The target is a bacterial molybdopterin adenylyltransferase: MSAAPLVGVLTISDRCSRGEAVDTSGPALIELAREKLGARTLPLACVPDEVEQIAARLRAFAAADPAPDLVLTTGGTGLAPRDVTPEATLGVIERRHSGLSELIRRRCYDKTPRAYLSRGEAGTIGRTLVVNLPGSTRGAVESLEALIDILPHAIETLRGEVQDDGRPDAQSRTGKVVRHADTQAKE

The starting design is an 86-residue minibinder: MSKEEKRKKAIKELIKLQEKLEEKAKKENPDMLYVIIFYKGKVFQMRIPISLKEYVENYKKNQKKHFEEYSDKELEEYIRALRESL

Computed backbone of the complex, before any changes:
């Protein structure tokens, strides 16, 4: 990967947003992203379990300059009545990527079959990949760990740095700013 | 200086540095509220919509109570982390 990934984390929790609980999942995800992906990280954000506020924050991440390569959400992916993160995510992503969420469930199943109760989604907004993770600190960390081996390649592909067959992009910008930053166009 | 006096001074220093970091962040993003999260020897900033002002007030109040529960090592680590963030 030519430049360090830029990662944002959004905590979704009614209790944390009212000051009733301490958010430990957000910091844990930031630390794991730094350690395992070599990531730069944006400041943490927190919103309640409300579709409109979740969607607005996801859009704000994707519209930032620079936009993050990856936004991880934590919370709101289960069967509880106020769990609406997947619905909010589906409302803002441009391209759904269910394979990432399937891989999380498959790999976390070895820890607990309850991994399959997650309704988490994944998809892209522009060049930002959004991935829903569980709200518990352990679940969030294990879910991100389940993706560590493929996330660098996914980010490189989204940036246009590699082709489907793994070859470096022959159309990539040769040695100028486009090799290390947000770039939309091929050469 | 006694052990308790050293701890009391360290907690005051931690609070002073926390307030400086909060002030710096406010200058950079005046339309938001935020808290400093202390976790495993490190510090994190969390941006909070202004509509959640009561959350920020409650969080900071409870956090100050928890400083008395930090070990001497944790106080030293968090002071260092705050200085590095400034």

The site on the target includes a strand (Leu44 to Cys46) with Pro43 and Arg57 nearby, a helical face (Thr24, Pro27, Ala28, Ile30 and Glu31), and a helix end running into a loop (Cys16 to Asp23). The binder's second strand pairs with the target strand through backbone hydrogen bonds. Side chains from its first two strands cover the helical face, and its second helix meets target residues 16 to 19.

All structures and effects on binding here are computed, not measured, and reflect how a structure prediction model judges the interface. Each variant is made from and compared with the template, the best design so far.

## Variant 1: position 39

With phenylalanine in place of Tyr39, the design is predicted to bind worse. Tyr39, on the binder's first strand, rests against target Thr24, Pro27 and Ala28. Phenylalanine keeps the ring and drops only the hydroxyl, but the variant cannot be placed reliably on the target, so contacts do not explain the loss.

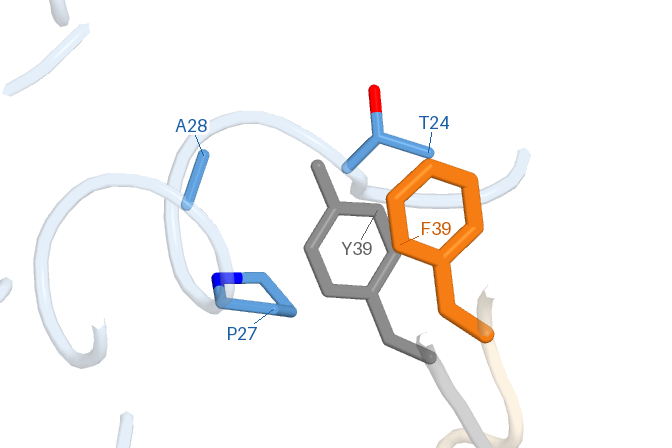
Phenylalanine (orange) in place of Tyr39 (gray), overlaid on the template's pose, with target Thr24, Pro27 and Ala28 (blue). Here and below, any dashes link polar atoms that lie close in one sampled model; the text goes by what most predictions agree on, which may be fewer bonds.

## Variant 2: position 42

Predicted affinity falls with asparagine in place of Lys42. This second-strand lysine lies against target Glu31 and forms a salt bridge with it. A short, neutral asparagine cannot supply that charge pair, which may matter in this template, although the variant's binding position is uncertain.

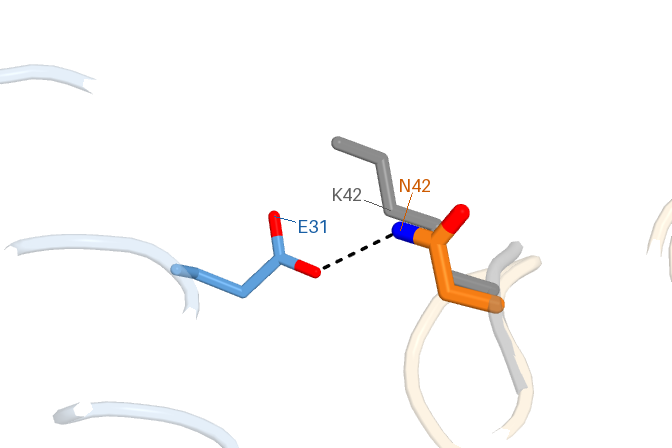
Asparagine in place of Lys42, with target Glu31.

## Variant 3: position 37

Leucine in place of Ile37 is predicted to be harmful. Ile37, on the binder's first strand, touches target Pro27. Leucine is equally large but branches farther from the backbone, so it may fit differently. No dependable model of the complex emerges to test that idea.

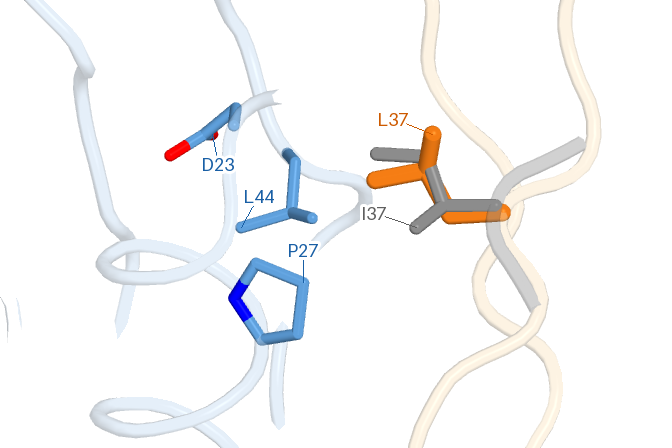
Leucine in place of Ile37, overlaid on the template's pose, with target Asp23, Pro27 and Leu44.

## Variant 4: position 55

The variant with leucine in place of Tyr55 is predicted to bind more weakly. From the binder's second helix, the tyrosine covers target Cys16, Ser17, Arg18 and Gly19. The starting design may rely on that broad contact, though where the smaller leucine would sit is unresolved.

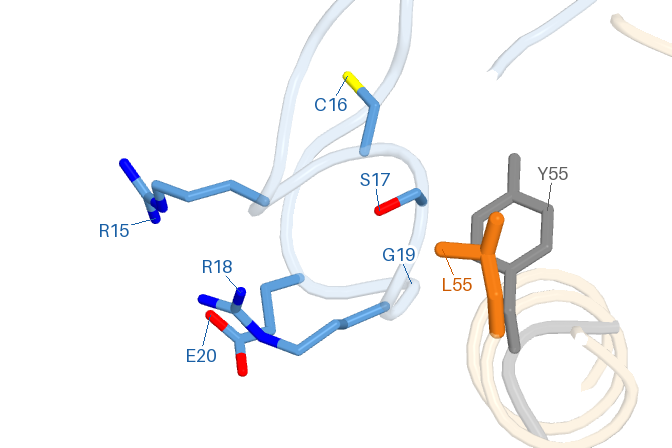
Leucine in place of Tyr55, overlaid on the template's pose, with target Arg15 through Glu20.

## Variant 5: positions 45 and 52

With leucine in place of Gln45 and lysine in place of Leu52, predicted affinity rises sharply. Binder position 45, on the second strand, keeps its backbone hydrogen bond to target Leu44. Loop position 52 trades a glancing contact with target Ser17 for one with target Gln53, and binder Met46 loses contact with target Asp23.

These small shifts do not explain so large a gain, and neither replacement can be credited alone. Both enter the template.

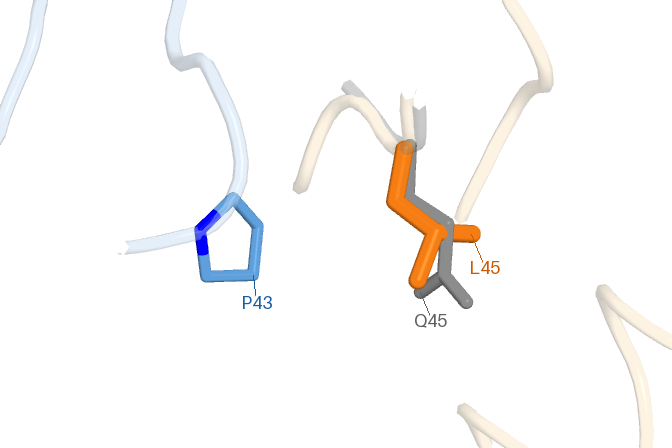
Leucine in place of Gln45, with target Pro43.

## Variant 6: position 47

Glutamate in place of Arg47 is predicted to be helpful. Both second-strand residues touch target Pro43 and share a backbone hydrogen bond with target Leu44, but glutamate adds a salt bridge to target Arg57. Binder Tyr59 also gains a hydrogen bond to the backbone of target Cys16.

Exchanging a positive charge for a negative one beside a target arginine plausibly contributes to the gain. Glu47 is carried forward.

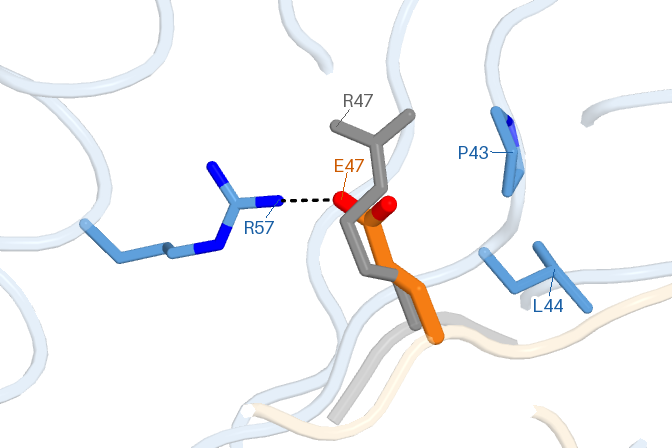
Glutamate in place of Arg47, with target Pro43, Leu44 and Arg57.

## Variant 7: positions 34 and 44

With isoleucine in place of both Tyr34 and Phe44, the design is predicted to bind far worse. First-strand position 34 loses its contact with target Pro43. On the second strand, Phe44 spans target Pro27, Ile30, Glu31 and Leu44, whereas isoleucine reaches only Ile30 and Leu44. Binder Tyr39 picks up target Glu31. Thinner packing at two places may explain the drop, but their shares cannot be separated.

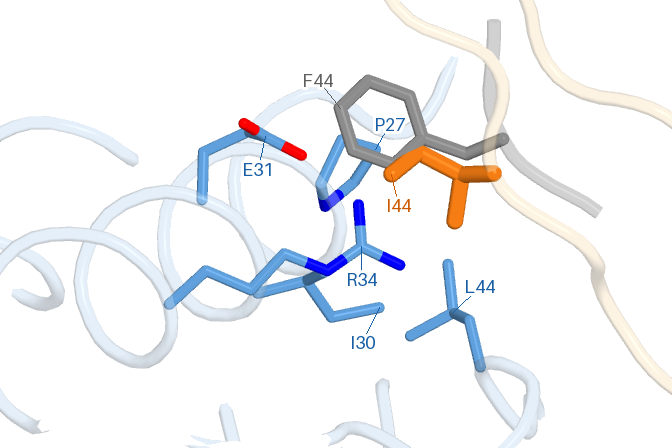
Isoleucine in place of Phe44, with target Pro27, Ile30, Glu31, Arg34 and Leu44.

## Variant 8: position 47

Predicted affinity falls steeply with histidine in place of Glu47. Histidine preserves the contact with target Pro43 and the backbone bond to target Leu44, but forms no salt bridge with target Arg57. Binder Tyr34 also leaves target Pro43, and binder Tyr59 loses its bond to target Cys16. Beyond removing a charge, the ring may therefore disturb how the binder sits.

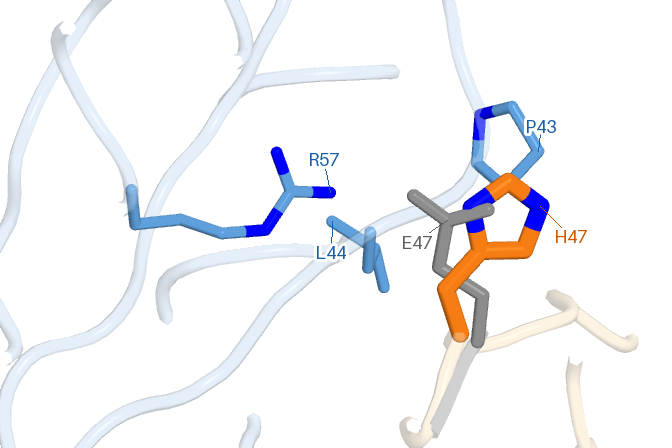
Histidine in place of Glu47, with target Pro43, Leu44 and Arg57.

## Variant 9: position 44

Tyrosine in place of Phe44 is predicted to be harmless, with no clear benefit. The ring still covers target Pro27, Ile30, Glu31 and Leu44, and gains a hydrogen bond to that glutamate. Such a bond may do little more than replace bonds to water. The template keeps Phe44.

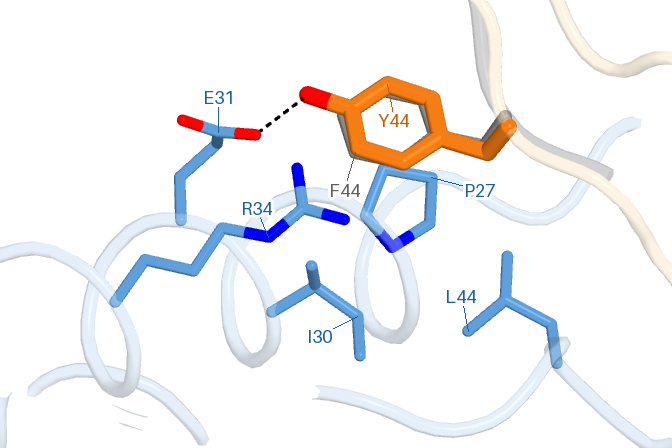
Tyrosine in place of Phe44, with target Pro27, Ile30, Glu31, Arg34 and Leu44.

## Variant 10: positions 44 and 55

Valine in place of Phe44, together with methionine in place of Tyr55, leaves predicted affinity about level. Valine touches only target Pro27 and Ile30, while methionine retains the tyrosine's contacts with target Ser17 and Arg18. Binder Lys42 loses its salt bridge, and binder Tyr59 its contacts with target Cys16 and Gly19.

Binder Ile37 settles against target Pro27, which may compensate. Neither ring appears essential in this combination, but the template is unchanged.

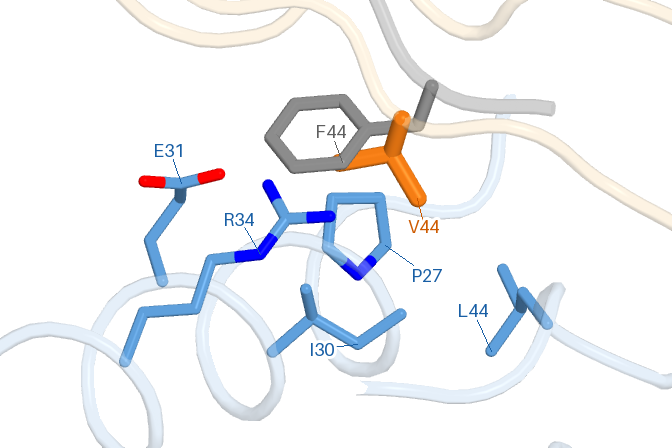
Valine in place of Phe44, with target Pro27, Ile30, Glu31, Arg34 and Leu44.

## Variant 11: positions 42 and 47

With glycine in place of Lys42 and valine in place of Glu47, the design is predicted to bind about as well as the template. The salt bridges to target Glu31 and Arg57 both disappear. Valine keeps the backbone bond to target Leu44 and shifts its packing from target Pro43 to Ala45.

Valine suits strands, which may help offset the losses. Neither salt bridge seems indispensable here, and neither replacement is kept.

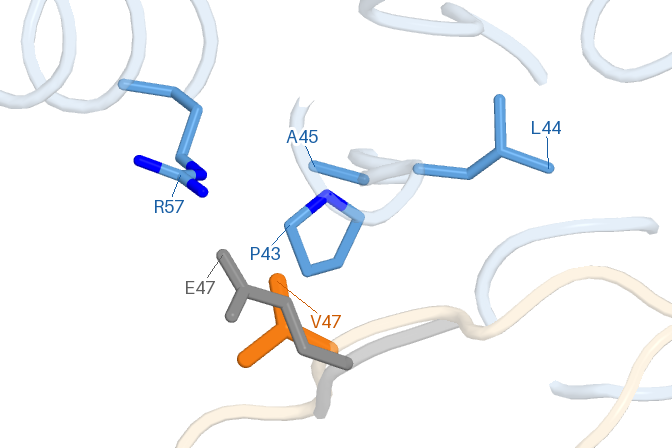
Valine in place of Glu47, with target Pro43, Leu44, Ala45 and Arg57.

## Variant 12: positions 37 and 55

Histidine in place of Ile37 and glutamate in place of Tyr55 together make little difference to predicted binding. Ile37 only grazes the target in this template, whereas histidine rests on target Asp23 and Leu44. Glutamate gives up the contacts with target Ser17 and Arg18, and binder Tyr59 loses its bond to target Cys16.

Gains elsewhere may balance this: binder Lys52 hydrogen-bonds to target Gln53, binder Asn62 bonds to the backbone of target Arg18, and binder His66 meets target Val22. The template stands.

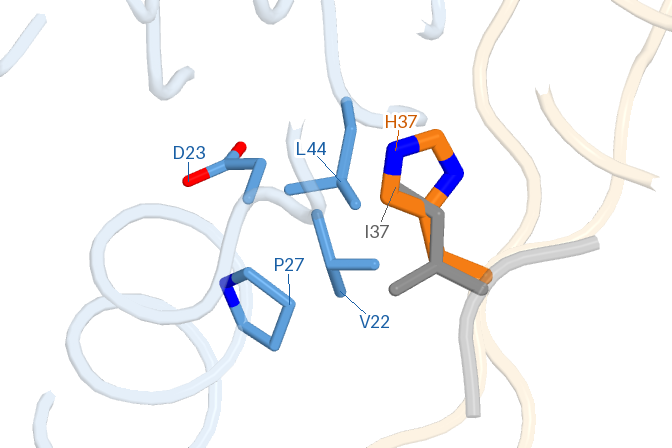
Histidine in place of Ile37, with target Val22, Asp23, Pro27 and Leu44.

## Variant 13: positions 47 and 55

The variant with arginine in place of Glu47 and glycine in place of Tyr55 is predicted to bind more weakly. Arginine adds contact with target Ala45 and a backbone bond to target Cys46, but brings positive charge close to target Arg57. Glycine only skims target Ser17 to Gly19. Binder Lys52 gains target Pro48, while binder Tyr34 loses target Pro43 and binder Tyr59 its bond to target Cys16.

Charge repulsion would agree with variant 6, though glycine may also destabilize the binder's helix.

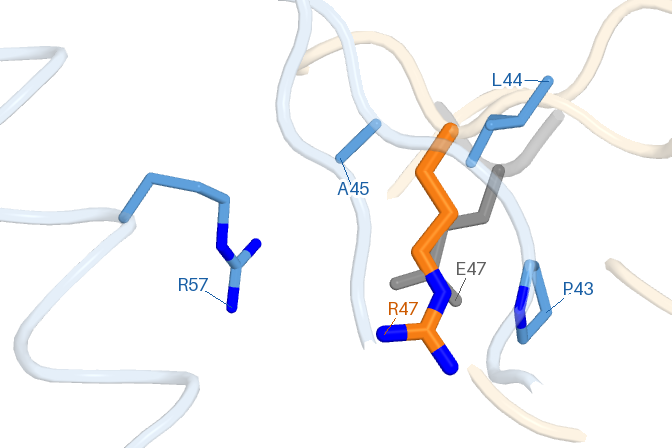
Arginine in place of Glu47, with target Pro43, Leu44, Ala45 and Arg57.

## Variant 14: positions 46 and 55

Tyrosine in place of Met46, combined with tryptophan in place of Tyr55, is predicted to be very harmful. On the second strand, tyrosine keeps methionine's contacts with target Leu44 and Ala45, reaches target Cys46 and hydrogen-bonds to target Asp23. Tryptophan still covers target Ser17 and Arg18 and bonds to the serine's backbone.

However, binder Glu47 leaves target Pro43, and binder Tyr59 and Asn62 lose their bonds to target Cys16 and Gly19. One or both larger side chains may win local contacts at the expense of the overall fit.

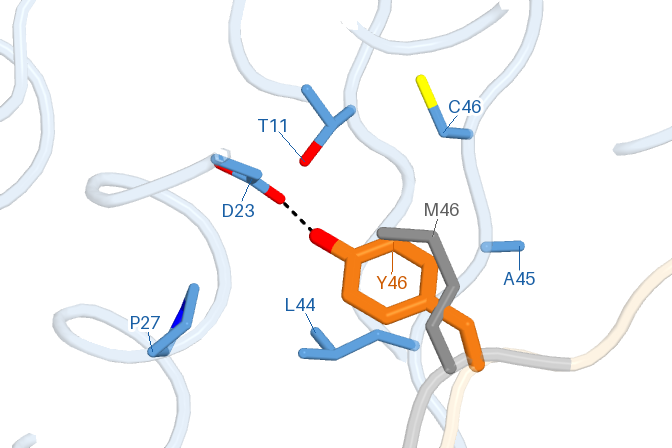
Tyrosine in place of Met46, with target Thr11, Asp23, Pro27 and Leu44 through Cys46.

## Variant 15: position 39

Predicted affinity holds roughly steady with threonine in place of Tyr39. Threonine retains target Pro27 but no longer reaches target Thr24 or Ala28, so the ring appears dispensable here. The predicted harm from phenylalanine arises in the starting design, which may be less forgiving. Tyr39 stays.

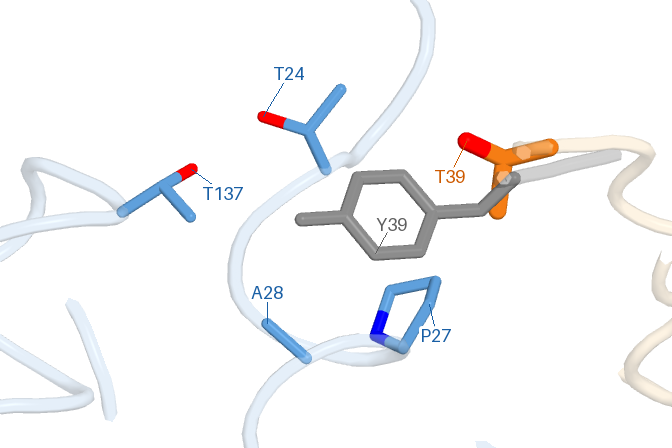
Threonine in place of Tyr39, with target Thr24, Pro27, Ala28 and Thr137.

## Variant 16: position 45

Serine in place of Leu45 is predicted to be neutral. The hydrogen bond to target Leu44 persists, since it uses only backbone atoms. The gain in variant 5 thus seems not to require leucine itself, and could stem from removing glutamine or from the change at position 52. Serine is not adopted.

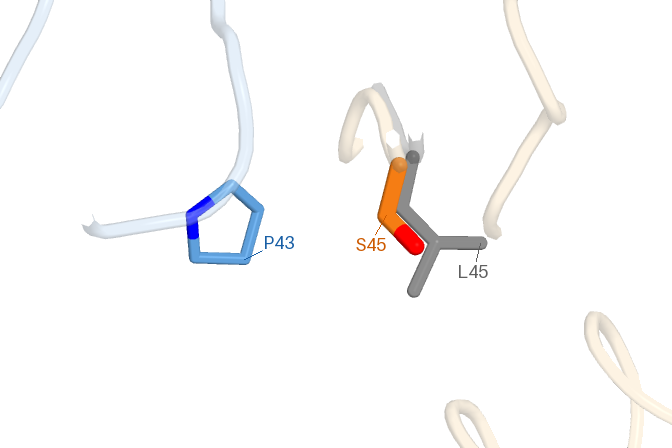
Serine in place of Leu45, with target Pro43.

## What the predictions favor

The best design is variant 6, which carries Leu45, Glu47 and Lys52 and is predicted to bind far more tightly than the start, with a confidently modelled interface: MSKEEKRKKAIKELIKLQEKLEEKAKKENPDMLYVIIFYKGKVFLMEIPISKKEYVENYKKNQKKHFEEYSDKELEEYIRALRESL

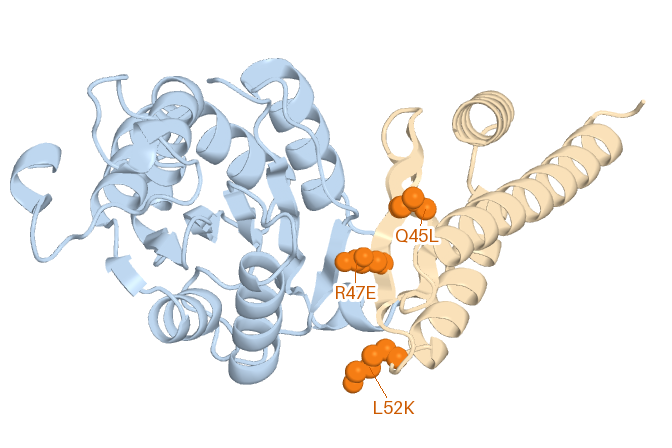
The final complex, with the target pale blue, the binder pale orange and side chains that differ from the start as orange spheres.

The predictions favor a binder strand that pairs with target Leu44 through the backbone at positions 45 and 47. Leucine or serine serves at 45, with lysine at 52. Position 47 favors glutamate facing target Arg57, although valine is tolerated alongside Gly42.

Around that pairing, binder Tyr34 covers target Pro43, and the target's helical face takes tyrosine or threonine at binder position 39 and phenylalanine or tyrosine at 44. Binder Asn58, Tyr59 and Asn62 offer polar side chains to the backbone of target Arg18, Cys16 and Gly19, though no variant tests them.

The predictions disfavor arginine or histidine at 47, isoleucine at both 34 and 44, and bulkier rings at 46 and 55 together. Positions 37, 39, 42 and 55 look sensitive in the starting design yet accept other replacements later, mostly in pairs, so tolerance at a position is best judged within the template at hand.